A nanobody against a helical face of the co-chaperone HscB

How does a protein grip a surface that is partly charged and partly oily? Acidic side chains are costly to pull out of water unless they receive a polar partner, while hydrocarbon side chains pair best with a closely fitting nonpolar shape. Both kinds lay side by side on our target, the HscB C-terminal oligomerisation domain-containing protein from flowering plants (Mesangiospermae). Every structure and every change in binding here came from a computer's assessment of predicted interfaces, and none was measured.

The target sequence: MQLEGAHVDEEQTVSDPELLAEIMEIREAVEEVANPPALQQIQFQVKGSLDHWSKSFENAFKKRKFKEAITSIQRMTYYSRINEEIMRKL

The starting nanobody: QVQLVESGGGLVQPRGSLRLSCAASGFTFRYYKISWYRQAPGKEREMVSTILRSGISYNYSDSVKGRFTISRDNAKNTVYLHMNSLKPEDTAVYYCNAKRGSDSPWGQGTQVTVSS

Predicted structure:
């Protein structure tokens, strides 16, 4: 019935609805775009996100902030899959 | 009810800069893909660039790539077009368009004129 803080906190770090909607929109854009220059423009930014979350992971892990480290890996996984989709179309 | 208003156009000298704004009211920009288009006299409207809700931008035409940047500020319900190194061929009416599914409102446009 009601969402509890602890459960919601754990599910929010894994299943952020806003993030998932953003990821789906990027994947839709990759699917719709036919020309390589536009795909490469998306790819450049997706790779930037991968780098950002990789650095976030390293920092969180060094500081023993394991919730942040898990979040970073999950974010990297989303962007890595998008990059694989782009590579398949290029 | 749903409105897009472009602003920031004007007369500018070659190699100058302008920042165009597209402000939304009656809806939340954060759920929309936003595109800038332009239409020069006697020409068909052409896409300038697109920005996703995530902030990823693409579809920069070759004529503007490297000179124009689209950005968004969802907290202000506003999208910007940052135009640098302006050329006379950039002279046009600039329009913003927001798209979510079949909902695709347009603004009325703002004139940019780059003098020779």
């Amino acid at each position: 019935m009601q969402l509890e803080g602890a459960h919601v906190d754990e599910e929010q770090t894994v299943s952020d609805p806003e993030l998932l909607a953003e990821i789906m929109e990027i994947r839709e854009a990759v699917e719709e775009v036919a020309n390589p220059p536009a795909l490469q423009q998306i790819q450049f930014q997706v790779k930037g996100s991968l780098d950002h979350w990789s650095k976030s992971f390293e920092n969180a892990f060094k500081k023993r902030k394991f919730k942040e480290a898990i979040t970073s890996i999950q974010r990297m996984t989303y962007y890595s899959r998008i990059n694989e989709e782009i590579m398949r179309k290029l | 009810q749903v409105q897009l208003v472009e602003s920031g156009g004007g007369l500018v000298q070659p190699r100058g800069s302008l920042r165009l704004s597209c402000a939304a009211s009656g809806f939340t920009f954060r759920y929309y893909k936003i595109s800038w288009y332009r239409q020069a006299p006697g020409k068909e409207r052409e896409m300038v660039s697109t920005i996703l809700r995530s902030g990823i931008s693409y579809n920069y035409s070759d004529s503007v790539k490297g000179r124009f940047t689209i950005s968004r500020d969802n907290a202000k319900n506003t999208v910007y077009l940052h135009m640098n190194s302006l050329k006379p061929e950039d002279t046009a009416v600039y329009y913003c368009n927001a798209k979510r599914g079949s909902d695709s409102p347009w603004g009325q446009g703002t004139q940019v004129t780059v003098s020779s």

Residues were numbered sequentially along each chain, without an antibody numbering scheme. On the target, one helix presented Glu18, Glu22, Glu25 and Glu32, interspersed with Ala21, Ile26 and Ala29. A loop carrying Val33 and Asn35 led to another helix bearing Ala38, Gln41, Ile42 and Gln45.

The nanobody met the acidic residues with Arg30 and Lys33 in CDR1 and Arg53 in CDR2. Its Leu52, Ile56 and Tyr58, also in CDR2, covered the nonpolar patch. At each step a script made substitutions in the best design so far, which I will call the template.

It seemed from the prediction that Arg53→Lys + Tyr58→Glu, placed in the starting template, was highly unfavorable to binding. The binder's Arg53 had lain along the target's Ala21, Glu22 and Glu25, and its Tyr58 against Ala29, Val33 and Ile42. The variant could not be placed reliably, so its contacts were unknown. Lysine kept the charge, but glutamate offered an acid to a nonpolar patch, a plausible liability.

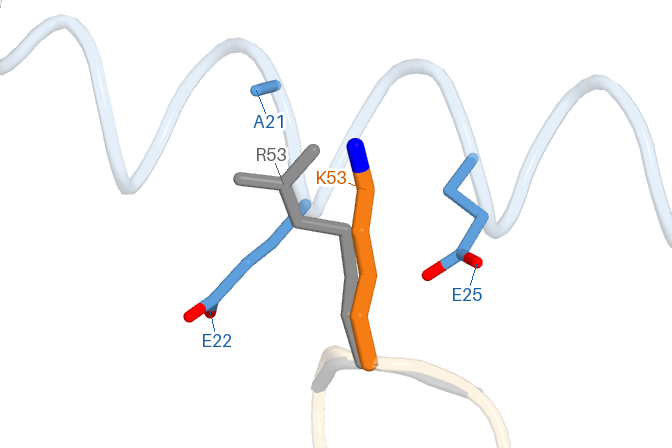
Arg53→Lys overlaid on the earlier pose near the target's Ala21, Glu22 and Glu25, with the old side chain gray, the new one orange and target residues blue. Each close-up shows one of several predicted models, with close polar atoms joined by dashes; a bond that most other predictions lack is treated as absent in the text.

With Leu52→Ile + Tyr58→Asp, the binder was predicted to be far looser than the template. Its Leu52 had rested on the target's Glu25, Ile26 and Ala29. Isoleucine branches closer to the backbone, and aspartate exchanges a broad ring for a short acid. Either could have spoiled the fit, and no dependable complex emerged to say which.

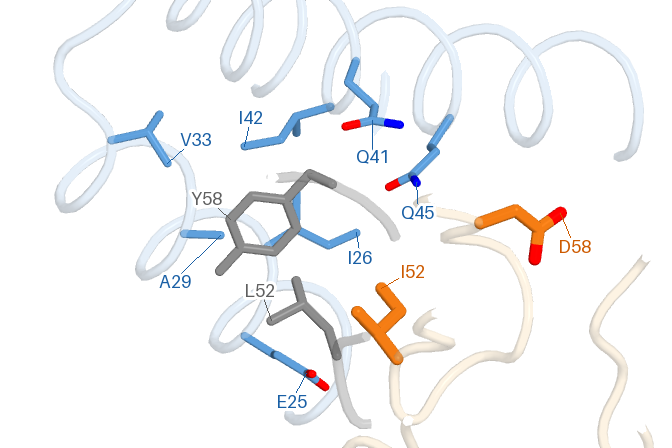
Leu52→Ile + Tyr58→Asp near the target's Glu25, Ile26, Ala29, Val33 and Ile42.

Arg30→Thr + Lys33→Arg + Arg53→Ser probably impaired binding, according to the model. In the binder, Thr30 lost the salt bridge to the target's Glu18, while Arg33 kept the one to Glu32 and added a backbone hydrogen bond with Glu25. Ser53 hydrogen-bonded to Glu25 but gave up arginine's packing. The new bonds apparently did not repay the losses.

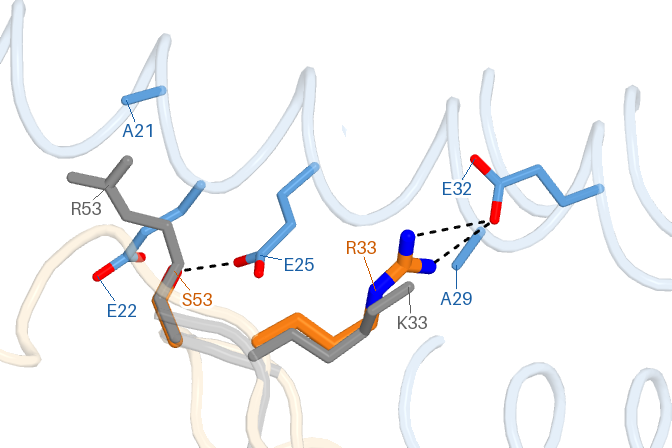
Arg53→Ser + Lys33→Arg near the target's Ala21, Glu22, Glu25 and Glu32.

Tyr31→Lys + Ile34→Met + Arg53→Gln was expected to weaken binding greatly. Neither CDR1 position, 31 or 34, had been in steady contact with the target. Glutamine removed a positive charge facing the acidic helix, and methionine may have disturbed the nanobody's own packing, but the pose was too uncertain to support either account.

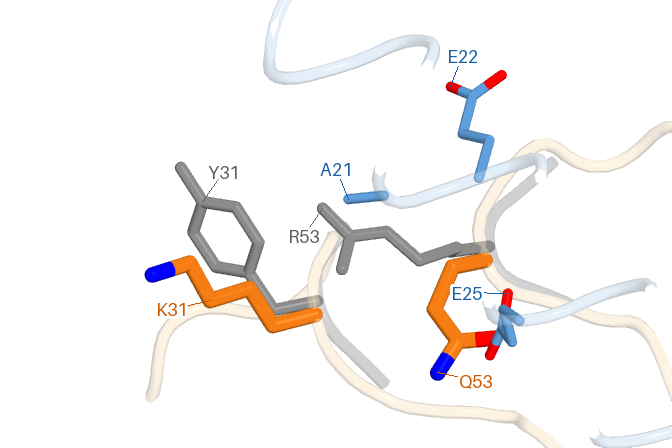
Arg53→Gln + Tyr31→Lys overlaid on the earlier pose near the target's Ala21, Glu22 and Glu25.

In the calculation, Lys33→Asn + Asn59→Gly seemed favorable to binding, and this variant became the template. The binder's Asn33 traded the salt bridge with the target's Glu32 for a hydrogen bond to Glu25. Gly59 kept the backbone hydrogen bond to Gln41, showing that this bond needed no side chain there. Meanwhile the binder's Leu52 lost its packing on Glu25 and Ala29, and Arg53 its backbone bond to Glu25. The contacts did not explain the gain, though glycine may have let the backbone settle more comfortably.

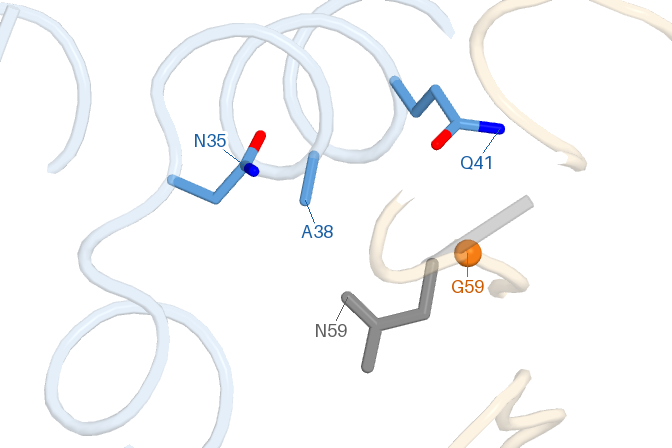
Asn59→Gly near the target's Asn35, Ala38 and Gln41.

Carrying Asn33→Tyr + Ser54→Glu + Tyr58→Ile, the binder was modelled as much looser than this new template, with no clear docking arrangement. Its Ser54 had sat against the target's Glu22 and Ile26, so glutamate there risked repulsion. Isoleucine at 58 stayed hydrophobic but lacked the ring's reach, and tyrosine put bulk where Asn33 had bonded to the target's Glu25.

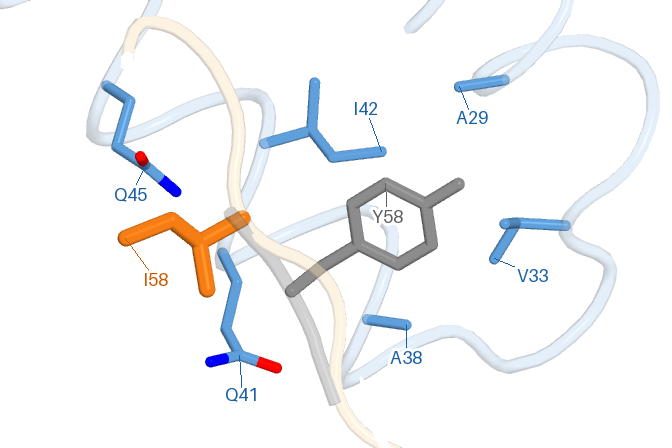
Tyr58→Ile overlaid on the earlier pose near the target's Ala29, Val33, Gln41 and Ile42.

Asn33→His + Leu52→Asp + Gly55→Ser probably damaged binding severely, by the model's estimate, and left the complex unresolved. Aspartate replaced the binder's leucine on the target's Ile26 with a charge, close to Glu25, which made it a natural suspect. However, histidine also altered a hydrogen-bonding partner of Glu25, and Gly55, which only grazed the target's Gln45, may have helped CDR2 turn.

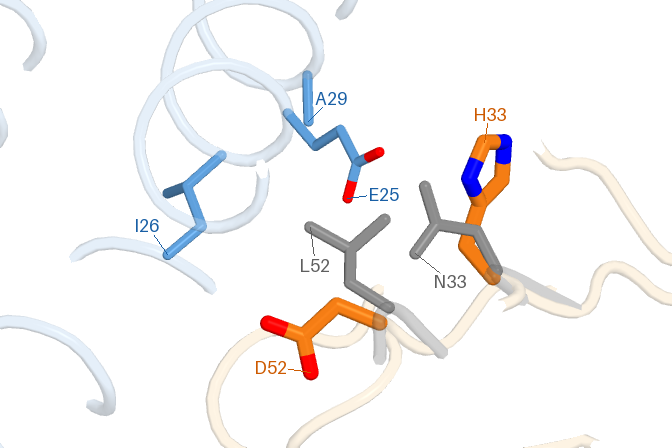
Leu52→Asp + Asn33→His overlaid on the earlier pose near the target's Glu25, Ile26 and Ala29.

Arg53→Lys + Gly59→Leu was expected to reduce binding sharply. In this template the binder's Arg53 lay on the target's Glu22 and formed a salt bridge with Glu25. Lysine could in principle pair with that acid, though it lacks arginine's flat, multiply bonding tip. Leucine may have crowded the backbone approach to the target's Gln41. No trustworthy pose distinguished these possibilities.

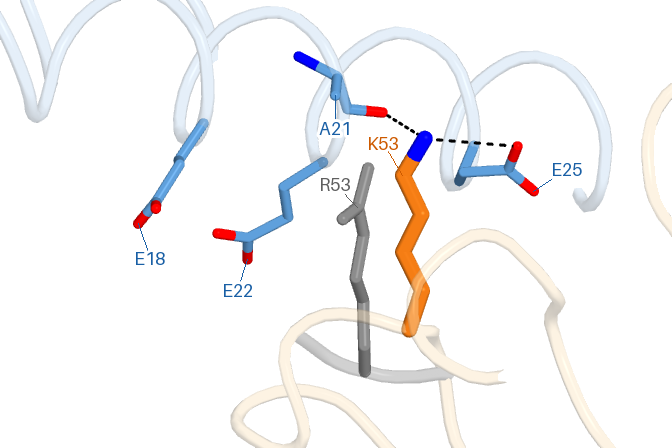
Arg53→Lys near the target's Glu18, Ala21, Glu22 and Glu25.

It seemed that Asn33→Ser + Arg53→Ser + Ser57→Asn favored binding in the prediction, and all three were carried forward. Both new serines made backbone hydrogen bonds with the target's Glu25, and Ser53 added a further hydrogen bond in place of the salt bridge. Asn57 retained the backbone bond to Gln45. The binder's Leu52 regained Glu25 and Ala29, and its Tyr58 reached Ala38, although Ser54 left Ile26.

Better seating of the hydrophobic residues may have been the benefit. Notice that Arg53→Ser had also appeared in a losing combination, so its value could not be read apart from its companions.

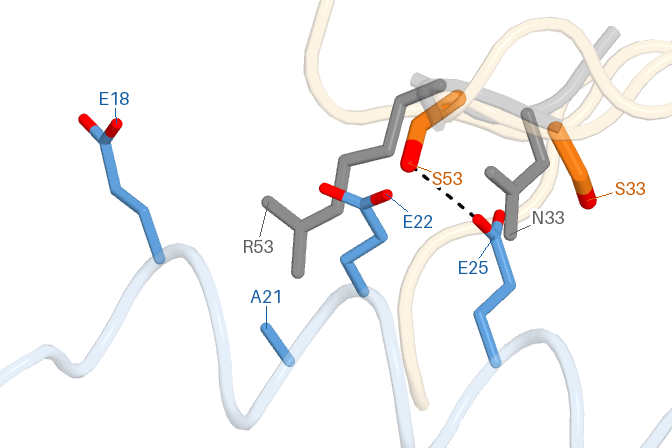
Arg53→Ser + Asn33→Ser near the target's Glu18, Ala21, Glu22 and Glu25.

With Ser54→Asn + Ile56→Leu + Gly59→Ser, predicted binding fell far below the template's, and the binder found no convincing position. Its Ile56 had spanned both target helices, touching Ile26, Ile42 and Gln45. Leucine has the same atoms in another shape and may have fitted that space poorly, while the other substitutions added bulk beside the target's Glu22 and Gln41.

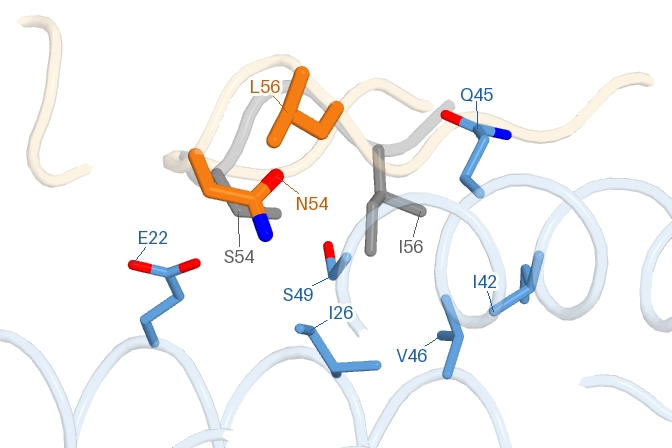
Ile56→Leu + Ser54→Asn overlaid on the earlier pose near the target's Glu22, Ile26, Ile42 and Gln45.

Ser54→Phe + Asn57→Asp + Lys99→Arg probably cost a great deal of predicted binding. Phenylalanine put a large ring where a small serine had met the target's Glu22, and aspartate brought negative charge to the segment bonded to Gln45. The binder's Lys99, in CDR3, had merely brushed the target's Glu32. Crowding and charge were both possible causes, since the variant's placement was uncertain.

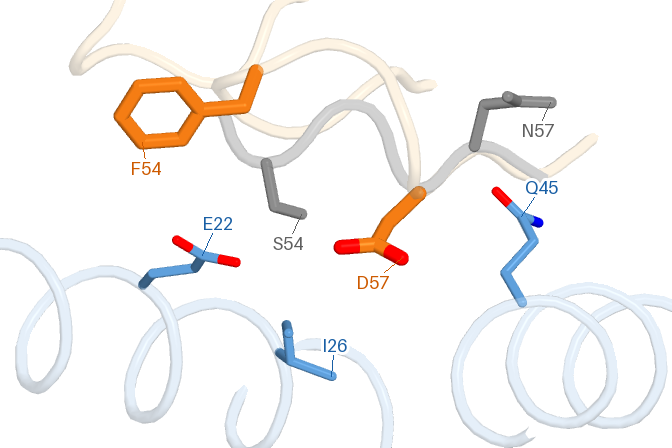
Asn57→Asp + Ser54→Phe overlaid on the earlier pose near the target's Glu22, Ile26 and Gln45.

Leu52→Tyr + Tyr58→Arg + Gly59→Asp was expected to weaken binding drastically, and yielded no reliable complex. The binder's Tyr58 by now covered the target's Ala29, Val33, Ala38, Gln41 and Ile42. Arginine might suit an acidic target in general, but this patch offered it no acid. Tyrosine at 52 and aspartate at 59 also demanded extra room.

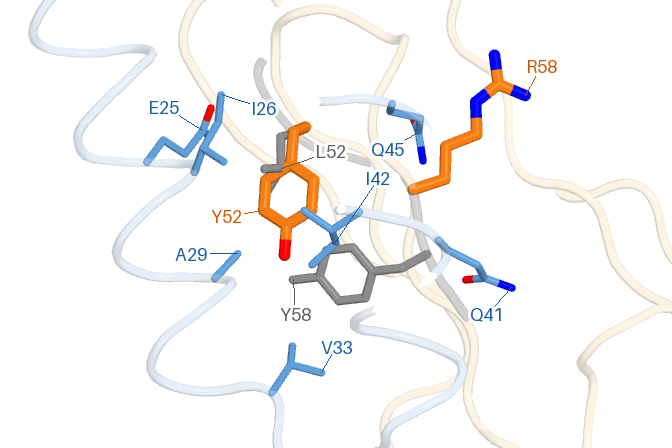
Tyr58→Arg + Leu52→Tyr overlaid on the earlier pose near the target's Glu25, Ile26, Ala29, Val33 and Ile42.

Placed in the template, Arg30→Asn + Asn57→Gln + Tyr58→Phe seemed strongly unfavorable to computed binding. The binder's Asn30 lost the salt bridge to the target's Glu18, while Gln57 kept the backbone bond to Gln45. Phe58 held Ala29, Val33 and Ile42 but released Ala38 and Gln41, hinting that tyrosine's hydroxyl had extended its reach. The whole binder shifted, its framework residue Tyr60 leaving the target's Val33, and a new salt bridge from its Lys99 to Glu28 evidently did not compensate.

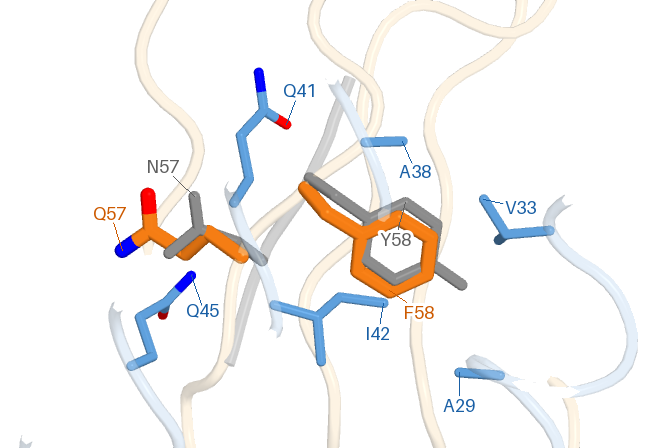
Tyr58→Phe + Asn57→Gln near the target's Ala29, Val33, Ala38, Gln41, Ile42 and Gln45.

With Ser54→Asp + Tyr58→Arg + Lys99→Arg, the binder was predicted to hold far more loosely than the template. No pose was credible, but the chemistry suggested two mismatches: an acid beside the target's Glu22, and a positive charge on the patch around its Val33 and Ile42. The effect of the peripheral CDR3 substitution could not be separated.

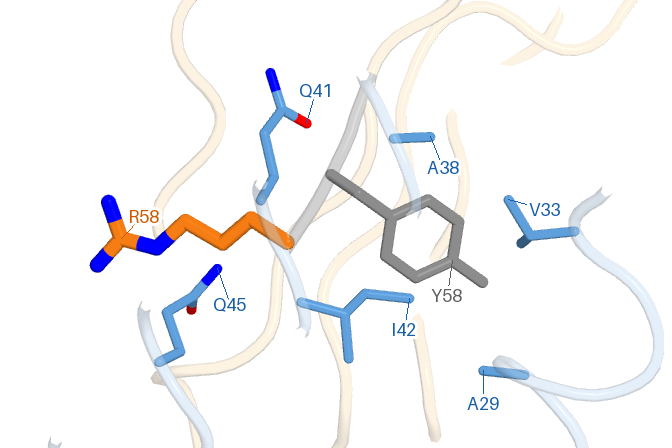
Tyr58→Arg overlaid on the earlier pose near the target's Ala29, Val33, Ala38 and Ile42.

Tyr32→Phe + Ser54→Glu + Asn57→Gln probably impaired binding heavily in the model, which could not settle on a complex. The binder's Tyr32 had only skimmed the target's Glu25, and glutamine at 57 had already proved able to keep the bond to Gln45. Suspicion therefore leaned toward glutamate facing the target's Glu22. Yet neutral replacements for Ser54 had also been in losing designs, so size may have mattered alongside charge.

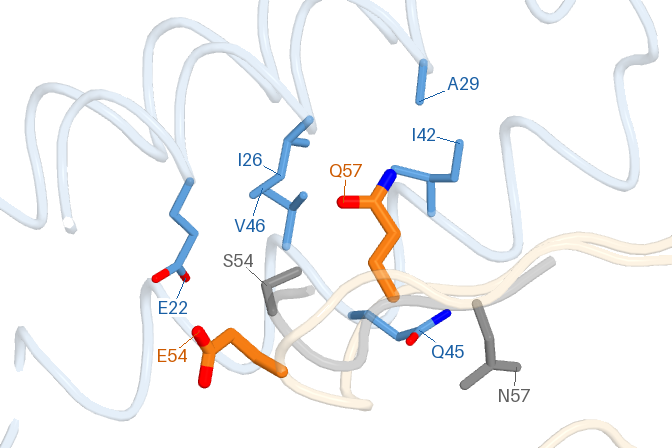
Ser54→Glu + Asn57→Gln overlaid on the earlier pose near the target's Glu22, Ile26 and Gln45.

Asn57→Ser + Tyr58→His was expected to weaken binding considerably. The binder's Ser57, a return to the starting residue, kept the backbone bond to the target's Gln45. His58 still touched Val33 and Ile42 but lost Ala29, Ala38 and Gln41. The binder's Leu52 also came off the target's Ala29, and its Tyr60 off Val33. The smaller, more polar ring apparently covered too little of the patch to support its neighbors.

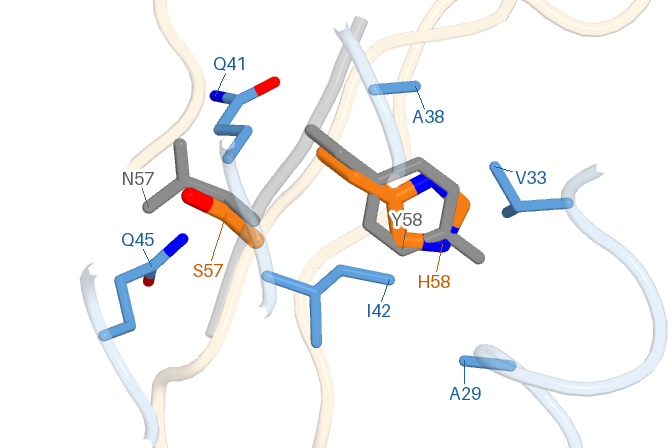
Tyr58→His + Asn57→Ser near the target's Ala29, Val33, Ala38, Gln41, Ile42 and Gln45.

It seemed that Tyr31→Lys + Ser33→Lys + Ser53→Arg was favorable to predicted binding, and it became the template. The binder's Lys33 exchanged a backbone bond with the target's Glu25 for the original salt bridge to Glu32. Arg53 again lay along Ala21, Glu22 and Glu25, keeping the backbone bond, and now also formed a salt bridge with Glu18. Lys31 scarcely reached Glu18, where tyrosine had packed, and the binder's Tyr60 left the target's Val33. Added positive charge facing the acidic helix plausibly outweighed those losses.

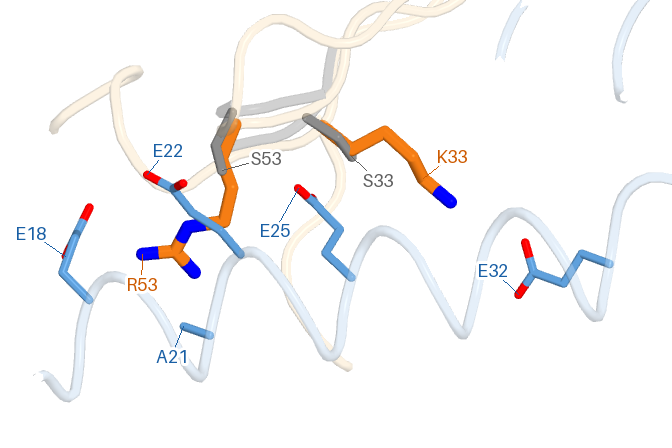
Ser53→Arg + Ser33→Lys near the target's Glu18, Ala21, Glu22, Glu25 and Glu32.

With Lys31→Arg + Asn57→Arg + Tyr58→Asp, the binder was computed to be much looser than that template and had no well-defined pose. Arginine preserved the charge near the target's Glu18 and added another near its neutral Gln45. Aspartate once more removed the ring from the nonpolar patch, a loss that extra positive charge was unlikely to repair.

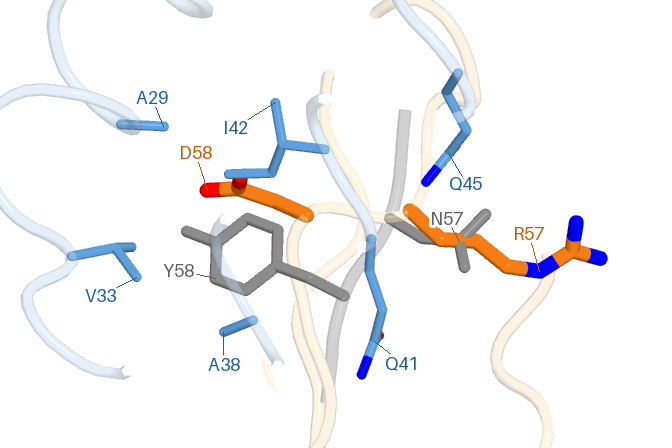
Tyr58→Asp + Asn57→Arg overlaid on the earlier pose near the target's Ala29, Val33, Ile42 and Gln45.

Arg53→Ile + Ile56→Trp + Gly59→Thr probably hurt binding badly, on the model's reckoning. Isoleucine could not replace the binder's salt bridge to the target's Glu18, tryptophan may have overfilled the space by Ile26 and Ile42, and threonine put a branched side chain near Gln41. Without a secure pose, the blame stayed shared.

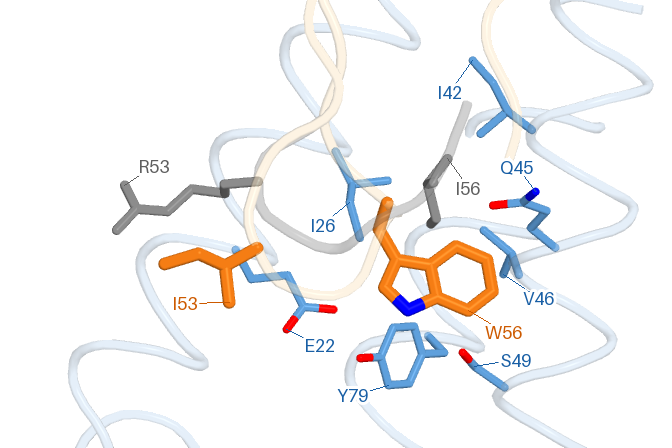
Ile56→Trp + Arg53→Ile near the target's Glu22, Ile26, Ile42, Gln45 and Val46.

The best design was therefore the template produced by Tyr31→Lys + Ser33→Lys + Ser53→Arg. It had a confidently modelled interface and was predicted to bind far better than the start.

Its sequence: QVQLVESGGGLVQPRGSLRLSCAASGFTFRKYKISWYRQAPGKEREMVSTILRSGINYGYSDSVKGRFTISRDNAKNTVYLHMNSLKPEDTAVYYCNAKRGSDSPWGQGTQVTVSS

Because positions 33 and 53 had returned to their original residues, the net change was just Tyr31→Lys + Ser57→Asn + Asn59→Gly. None of these was tested alone, and none introduced a strong side-chain contact, so they may have worked by helping the existing interface sit better.

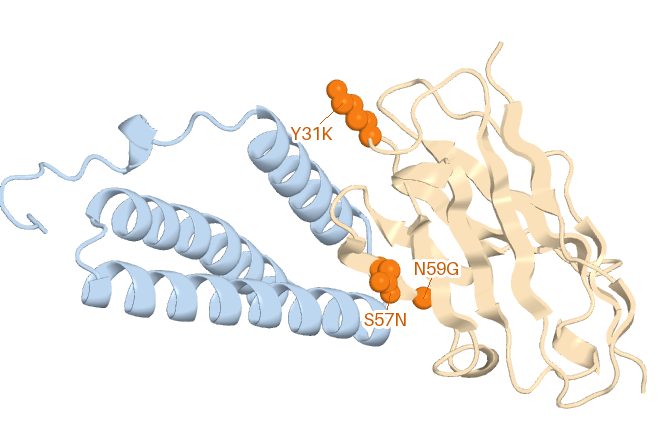
The final complex, with the target pale blue, the binder pale orange and side chains that differ from the start shown as orange spheres.

So what did this target want? Along its acidic helix, the predictions favored long, positive side chains on the binder: Arg30 and Arg53 toward the target's Glu18, and Lys33 toward its Glu32. Small hydrogen-bonding residues at 33 and 53 were a workable alternative. Over the nonpolar patch, they favored the binder's Leu52, Ile56 and Tyr58, together covering the target's Ile26, Ala29, Val33, Ala38 and Ile42. Every design that replaced one of these three fared far worse, though always with other substitutions present.

The predictions also favored a small serine at binder position 54, and Asn57 and Gly59 in the segment making backbone hydrogen bonds to the target's Gln45 and Gln41. They argued against acids or bulk facing the target's Glu22, charge on its nonpolar patch, reshaping the binder's hydrophobic trio, and giving position 59 a side chain again.